Substitutions in a minibinder against RsmD

The starting design is a helical minibinder of 76 residues, set against the 16S rRNA (guanine(966)-N(2))-methyltransferase RsmD from Flavobacteriales. Every structure and outcome here is computed, not measured.

Target sequence: MRIISGILKGKHLKIPKSIKVRPTTDQSKEALFNILNNRFDFNKINILDLFSGTGAISFEFSSRGAKTIYSIDKNYNSIKFIKSFSIENNLNIKAIIADIFKSKLQFDIQFDIIFADPPYSYKEEYYHKLISILRIKLDNSKGSLLILEHPETITFTKDKNVIENRKYGGCSFTFFNL

Starting design: MTPEEVAEKMLALNDPQEQLFVLFEAGFSDSEKVEVFERIAPRMEERLLELFLDVFSGMIDEESAERAREIYRERQ

Co-folded model of the target and the binder:
Amino acid sequence: MRIISGILKGKHLKIPKSIKVRPTTDQSKEALFNILNNRFDFNKINILDLFSGTGAISFEFSSRGAKTIYSIDKNYNSIKFIKSFSIENNLNIKAIIADIFKSKLQFDIQFDIIFADPPYSYKEEYYHKLISILRIKLDNSKGSLLILEHPETITFTKDKNVIENRKYGGCSFTFFNL
Amino acid sequence: MTPEEVAEKMLALNDPQEQLFVLFEAGFSDSEKVEVFERIAPRMEERLLELFLDVFSGMIDEESAERAREIYRERQ
């Protein structure tokens, strides 16, 4: 797994075996960031990366110059890795161990983009619960673009805040206004 | 490390996230983590304890989380 563009372009992520997460493909990540490059000046945006896993999305945002990045995961080993990599590479990533469903998270900034890649074992109801938390309980998400990565078998066609859906090799990115 | 050694290391910190890392690095069961919490709770500054518990209770099983919340309430 590699960082595709920016100041860390080509850097290889040496993921510890203790981290058991589904890796985002380089192709899927490239496609996502090509879309985002057309819509945002990364130097001016704040990012919340939920279910950060290996930190691949956070590192890509940071490499491309994102202003502030919060990386959230309940897995201790994931957050330990993200903190370590960020220190080694002088990245401004605030890695926080927390469960978004159980913890009250408080932030001192407003987010422009919220990315979420929950475990694929999650049933559709968990995706709806997550969206509800972000709309109702997290003040820092008002006006944010939510990018939800999920299995292509889950759809959100009844949610009127869906902006678009993009499909890549068995997974989908669905974009929501929050 | 023993629960007591972990508790003392945590009490030397001023940041709930750093305290969580110390606790989770030790490799304790959820029940043992609550035993550590019981040792630190009467000795932590109230704001830090509240912030720590908010995150901690969401990361352990519900039975253990309820026990941790009871310990916090008893301090009050």

The binder meets the target with helices 2 and 4. On helix 2, Q17 lies against target I96 and hydrogen bonds to the backbone of target I97. Binder F21 sits among target Y76, I79, K80 and K83, all helical residues. Binder F24 and E25 both lean on target Y76, and E25 also hydrogen bonds to that tyrosine and forms a salt bridge with target K80. On helix 4, D54 rests against target K104 and hydrogen bonds to its backbone, while M59 covers target I97. Each step modifies the parent sequence, meaning the best design so far, and is compared with it.

1. Checked Q17R in silico; looks like a large binder downgrade. The parent's glutamine fits against target I96 and hydrogen bonds to the I97 backbone, whereas the arginine variant has no reliable placement. A longer, positively charged side chain may be unable to meet this strand at the same distance and angle. Q17 stays.

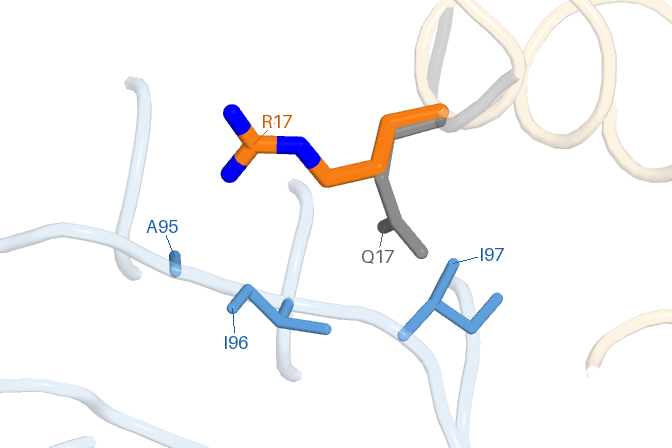
Q17R laid onto the parent's pose near target A95, I96 and I97, with the old side chain gray, the new one orange and target residues blue. These views use one predicted model apiece and draw its polar contacts as dashes; the text goes by what most predictions agree on, which may be fewer bonds.

2. Adding E25Q to the binder should make binding weaker. The substitution keeps nearly the same shape on helix 2 but removes the charge that pairs with target K80, and the binding mode becomes uncertain. Since glutamine could in principle still hydrogen bond to target Y76, the missing charge is the likelier cause. The parent sequence is unchanged.

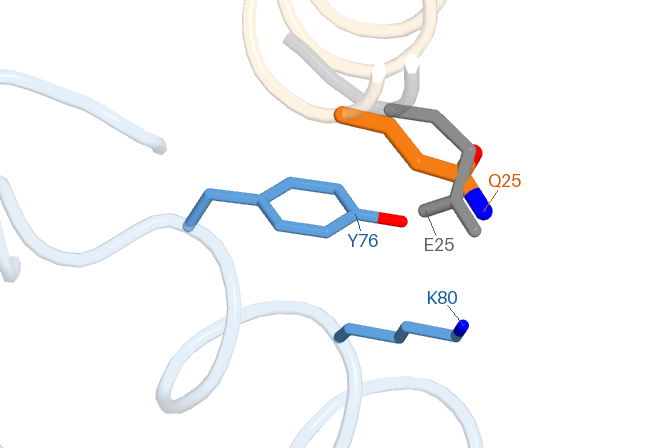
E25Q beside target Y76 and K80.

3. The combination of E25D, G58F and E74K likely favors complex formation. Binder D25 keeps the hydrogen bond to target Y76 and the salt bridge to K80, though it no longer lies against the tyrosine. On helix 4, G58 only grazes target D99 and K102, whereas F58 spreads its ring over target K74, I97, A98 and D99. Binder position 74, on helix 5, makes no lasting contact with either side chain. Elsewhere, binder E18 gains a salt bridge to target K83. This step cannot divide the credit, and all three substitutions enter the parent sequence.

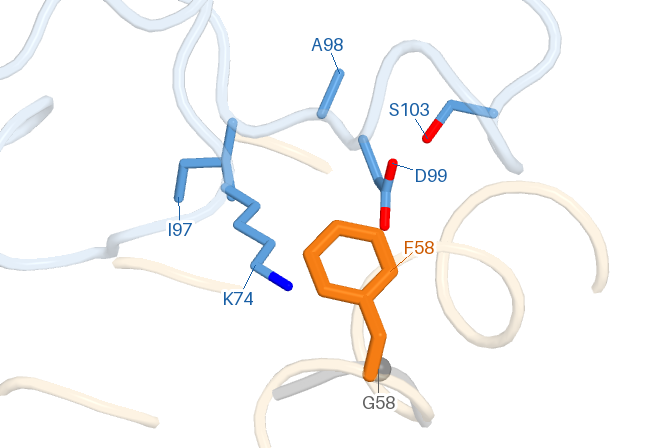
G58F, with the old binder laid onto the new pose, near target K74, I97, A98, D99 and S103.

4. The D25E variant should bind the target less tightly than the parent sequence. This reversal isolates one substitution from step 3. Glutamate makes the same hydrogen bond to target Y76 and salt bridge to K80, and even adds packing against both, so the contacts do not explain the loss. Perhaps the shorter aspartate gives up less flexibility to hold its carboxylate in place. D25 stays.

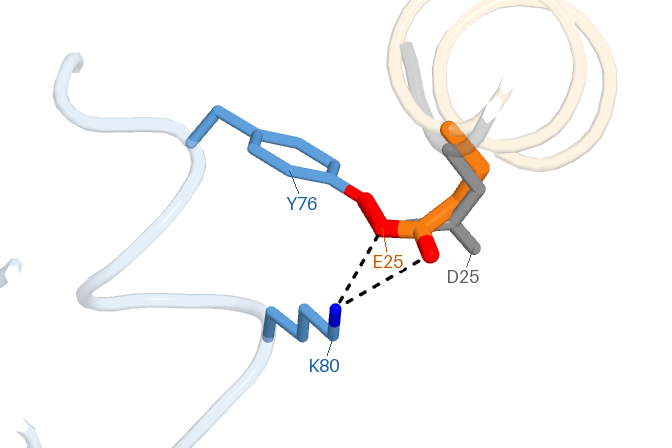
D25E beside target Y76 and K80.

5. Checked F58D in silico; looks like a binder downgrade. The ring's contacts with target K74, I97, A98 and D99 give way to a salt bridge with target K102, but the new carboxylate also lies close to the negative target D99. Repulsion and altered packing plausibly outweigh the new ion pair. F58 is retained.

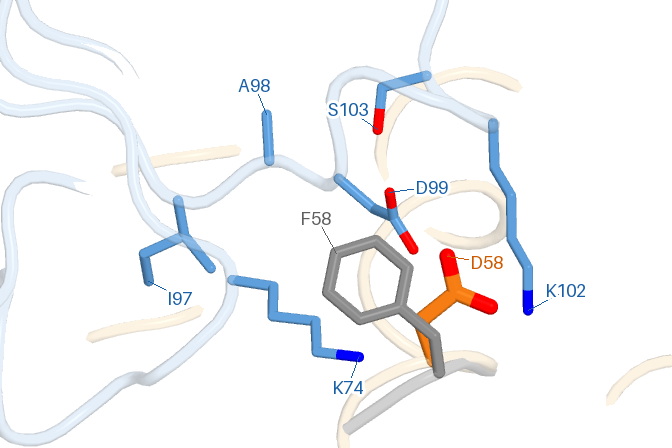
F58D among target K74, I97, A98, D99 and K102.

6. Adding E50Q, D54Y and F58W to the binder should make binding much weaker. In the parent, E50 and D54 only brush the target loop around K104, while F58 is well seated. The variant cannot be placed with confidence. Helix 4 loses two acids near target lysines and gains considerable aromatic bulk; either change could hurt, and none of the substitutions is carried forward.

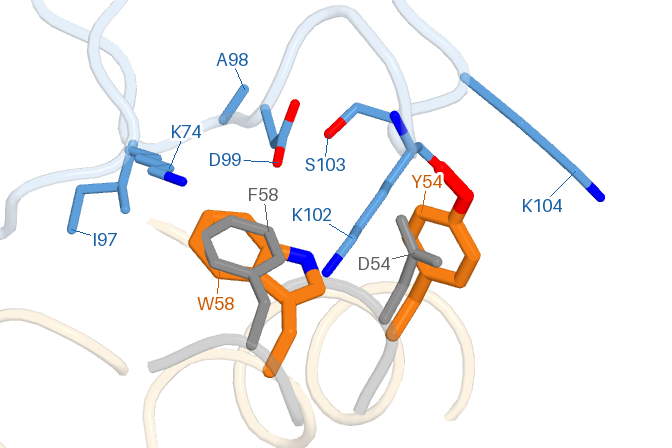
F58W and D54Y near target K74, I97, D99, K102 and K104.

7. F58G likely disfavors complex formation. Glycine leaves only a glancing contact with target K102 in place of the ring's packing. The binder also loses the salt bridge from E18 to target K83 and the contact between M59 and target Y76. In this sequence the phenylalanine appears to help, perhaps partly through how it seats other binder residues, and it stays.

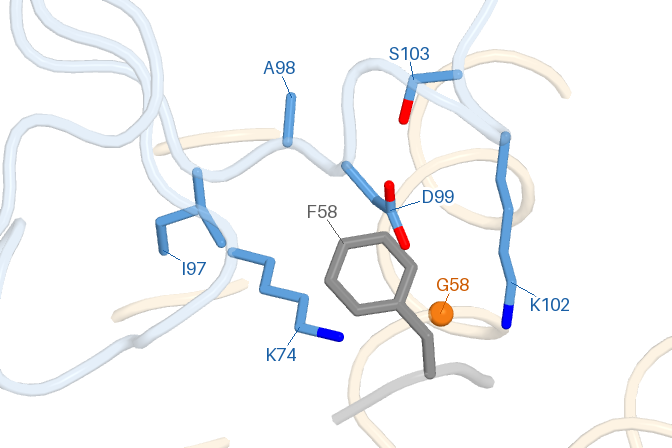
F58G near target K74, I97, A98, D99 and K102.

8. The D25F variant should bind the target far less tightly than the parent sequence. Phenylalanine can supply neither the hydrogen bond to target Y76 nor the salt bridge to K80, and no dependable pose emerges. A neighboring tyrosine is apparently not enough to make this a site for an aromatic ring. D25 stays.

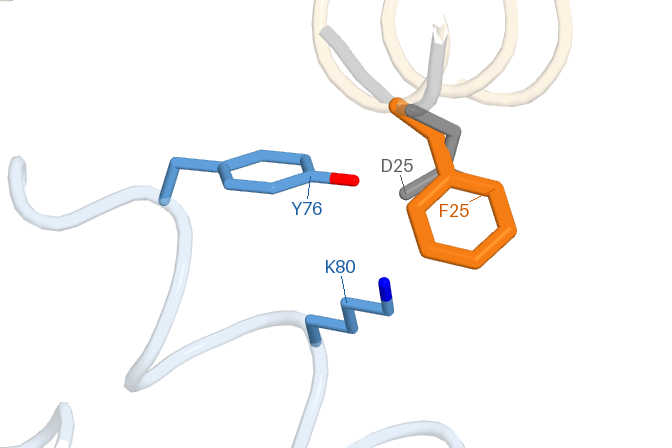
D25F laid onto the parent's pose beside target Y76 and K80.

9. Checked Q17M, E18Q and F58L together in silico; looks like a large binder downgrade. The variant's position on the target is unresolved. Methionine lacks the amide that Q17 offers to the backbone of target I97, glutamine at 18 cannot form the salt bridge to target K83, and leucine replaces a flat ring with a branched side chain. Any of these could contribute, and all are dropped.

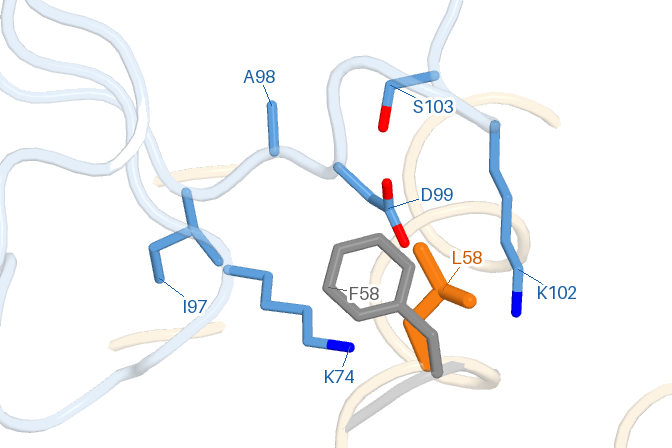
F58L laid onto the parent's pose near target K74, I97, A98 and D99.

10. Adding D25Q to the binder should make binding much weaker. The aspartate's links to target Y76 and K80 give way to an uncertain binding mode. As in step 2, a neutral amide does not stand in for an acid, which suggests that this position needs negative charge beyond the ability to hydrogen bond. The parent keeps D25.

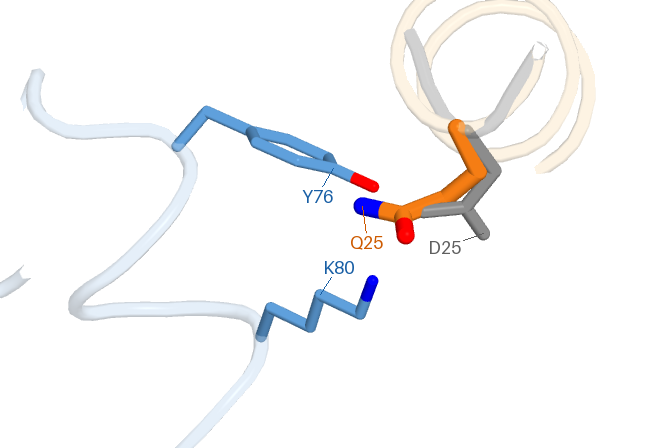
D25Q laid onto the parent's pose beside target Y76 and K80.

11. M59L likely favors complex formation. Both side chains reach from helix 4 to target Y76 and I97, so the contact partners alone do not account for the gain. Leucine is similarly hydrophobic but has fewer rotatable bonds, and it may settle onto this nonpolar patch at a lower entropic cost. L59 joins the parent sequence.

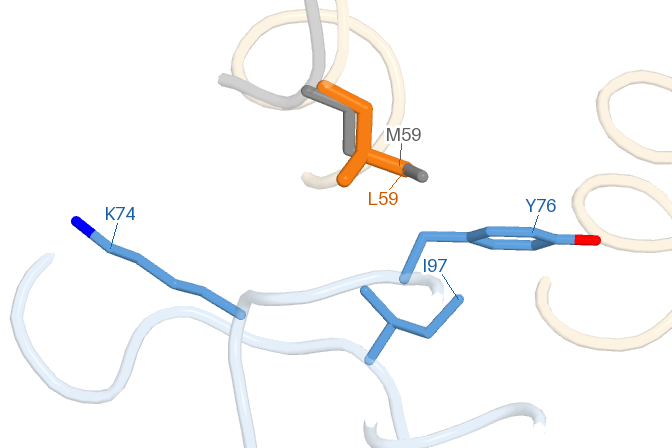
M59L near target K74, Y76 and I97.

12. The variant with E18P, E50K and F58R should bind the target far less tightly than the parent sequence. It has no well-defined pose. Proline removes the salt bridge to target K83 and may distort helix 2 right beside binder Q17. The other two substitutions bring positive charge toward the loop bearing target K102 and K104, and the F58 ring is lost as well. These possible causes cannot be separated, and the parent stands.

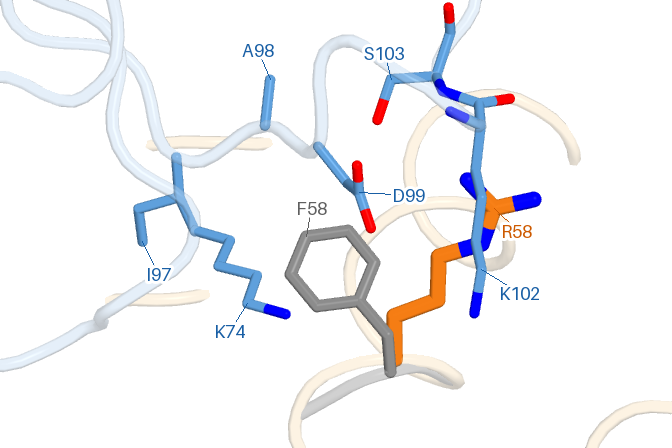
F58R laid onto the parent's pose near target K74, I97, D99 and K102.

13. Checked E18D, F21I and F58R together in silico; looks like a large binder downgrade. Binder D18 still pairs with target K83. I21 keeps contact with target K80, K83 and I97 but misses Y76 and I79, which the larger ring reaches. R58 leaves the patch occupied by F58 to lie along target K102 and hydrogen bond to its backbone. Binder F24 gains a backbone hydrogen bond with target Y76, but D25 loses its hydrogen bond to that residue, and L59 comes off target I97. Thinner hydrophobic packing is a plausible cause, though no substitution is isolated. None is kept.

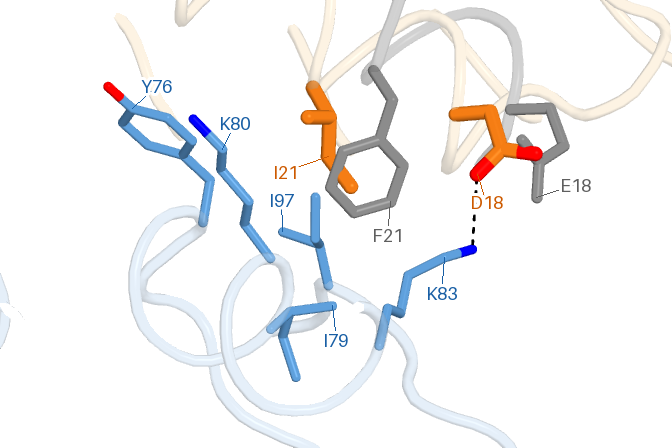
F21I and E18D near target Y76, I79, K80, K83 and I97.

14. Adding V55Y to the binder should make little difference to binding. On helix 4, valine touches target I97, whereas tyrosine reaches target A98 and S103. Binder D54 gains packing and a backbone hydrogen bond at target K104, and D25 settles against target Y76, but F58 loses its hold on target K74, I97 and A98. The gains and losses seem to cancel, and the parent keeps V55.

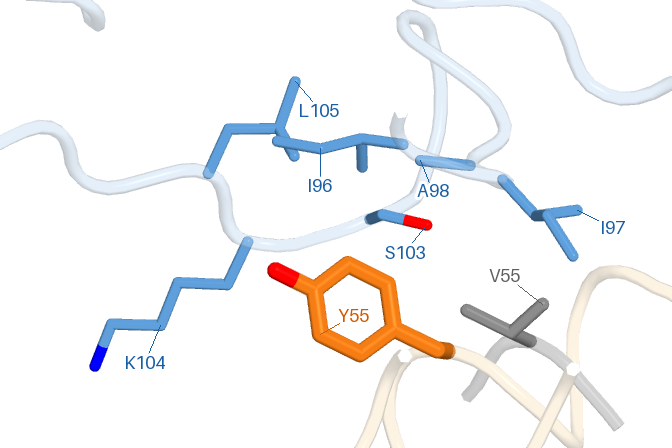
V55Y near target I97, A98, S103 and K104.

15. The combination of Q17L, D25I and V55Y likely disfavors complex formation strongly. No convincing arrangement is found for the pair. L17 and I25 cannot reproduce the side-chain hydrogen bonds to the target I97 backbone and Y76, or the salt bridge to target K80. Since V55Y alone is roughly neutral, these two are the likelier causes, although the substitutions may interact. The parent is unchanged.

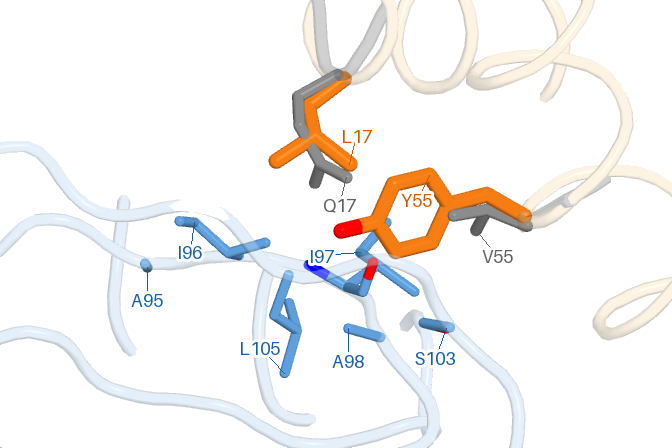
Q17L and V55Y laid onto the parent's pose near target I96, I97, A98 and S103.

16. The variant with F21V, D25A and V55L should bind the target far less tightly than the parent sequence. The modelled binder moves to a different surface: V21 skims target R135 and I136, L55 rests on target H128 and K129, and A25 has no consistent partner. Shrinking both residues that hold target Y76 and K80 probably undermines the original site, though V55L, which alters a contact with target I97, may contribute. All three are dropped.

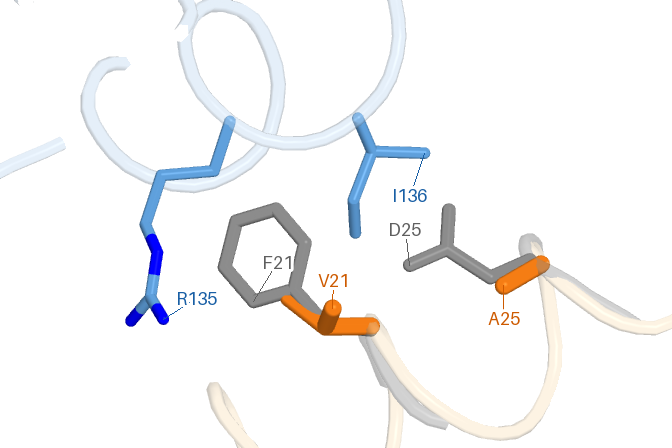
F21V and D25A, with the old binder laid onto the new pose, near target R135 and I136.

17. Checked F58V in silico; looks like a large binder downgrade. The parent's ring lies over target K74, I97, A98 and D99, while the valine variant has no trustworthy pose from which to read a cause. Valine branches close to the backbone, so it may crowd this part of the interface without reaching the surface that phenylalanine covers. The substitution is not kept.

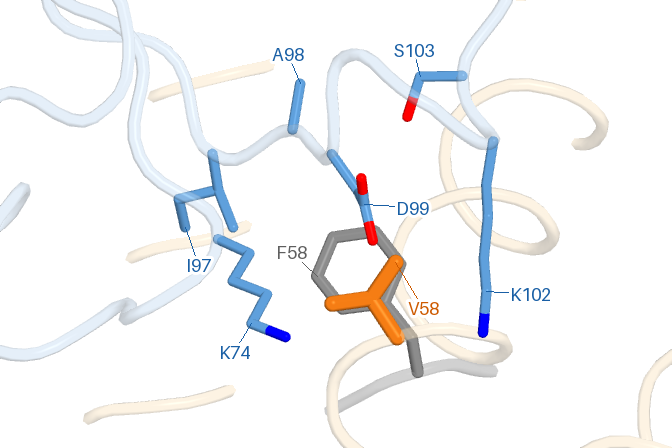
F58V near target K74, I97, A98 and D99.

18. Adding F58G to the binder should make binding much tighter. Glycine itself only grazes target D99 and K102, but the interface rearranges around it. Binder L20 and F24 gain contact with target I97, D25 closes onto target Y76, and L59 now lies on target K74, I97 and A98, most of the ring's former patch. In exchange, binder E18 loses its salt bridge to target K83, and F21 and V55 leave target I97. The same substitution is unfavorable in step 7, where the parent differs only in having M59. Leucine may be able to use the vacated space in a way that methionine cannot. G58 is carried forward.

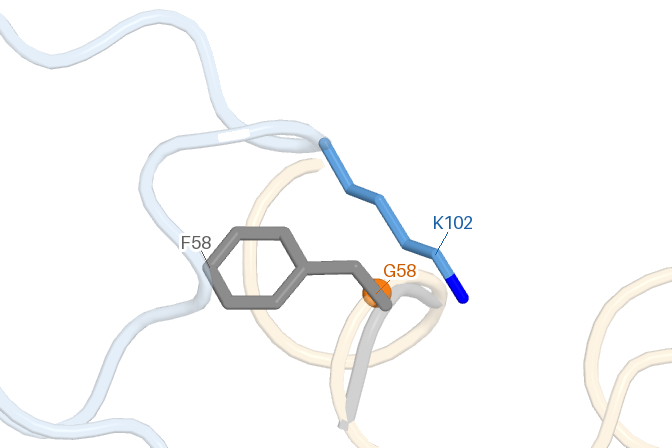
F58G, with the old binder laid onto the new pose, near target K102.

The best design is the variant from step 18. It differs from the start by E25D, M59L and E74K, with position 58 back at glycine. It is predicted to bind far better than the start, and its modelled interface is confident.

Final design: MTPEEVAEKMLALNDPQEQLFVLFDAGFSDSEKVEVFERIAPRMEERLLELFLDVFSGLIDEESAERAREIYRKRQ

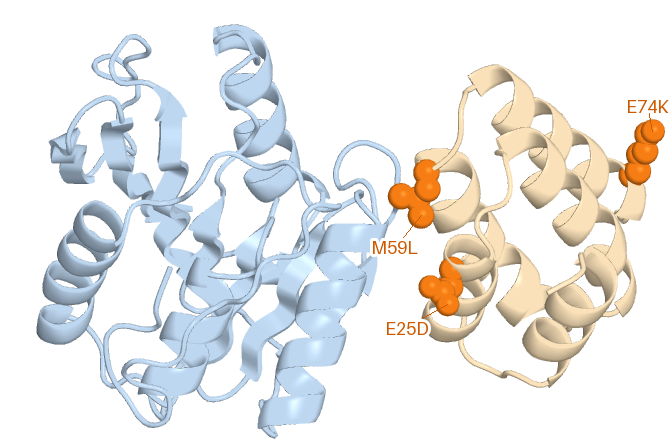
The whole final complex, with the target pale blue, the binder pale orange and the side chains that differ from the start as orange spheres.

The predictions favor a binder that covers target Y76 and I97 with hydrophobic side chains and places specific polar contacts around them. On helix 2, they favor glutamine at 17 for the backbone of target I97, and an acid at 25 for target Y76 and K80, with aspartate ahead of glutamate. Binder L20, F21 and F24 supply the nonpolar surface, although L20 and F24 are never varied and F21 changes only alongside other residues.

On helix 4, the favored pair is leucine at 59 with glycine at 58; phenylalanine beats glycine only when 59 is methionine. Binder V55 rests on target A98, and tyrosine is tolerated there in the F58 background. Binder D54 lies against target S103 and K104 and hydrogen bonds to the K104 backbone. The salt bridge from binder E18 appears dispensable, and E74K has no demonstrated role.

The predictions argue against arginine at 17, a neutral residue at 25, and aspartate or valine at 58. They also caution against choosing a side chain for its own contacts alone, since the preferred residue at 58 touches very little and its value depends on its neighbor.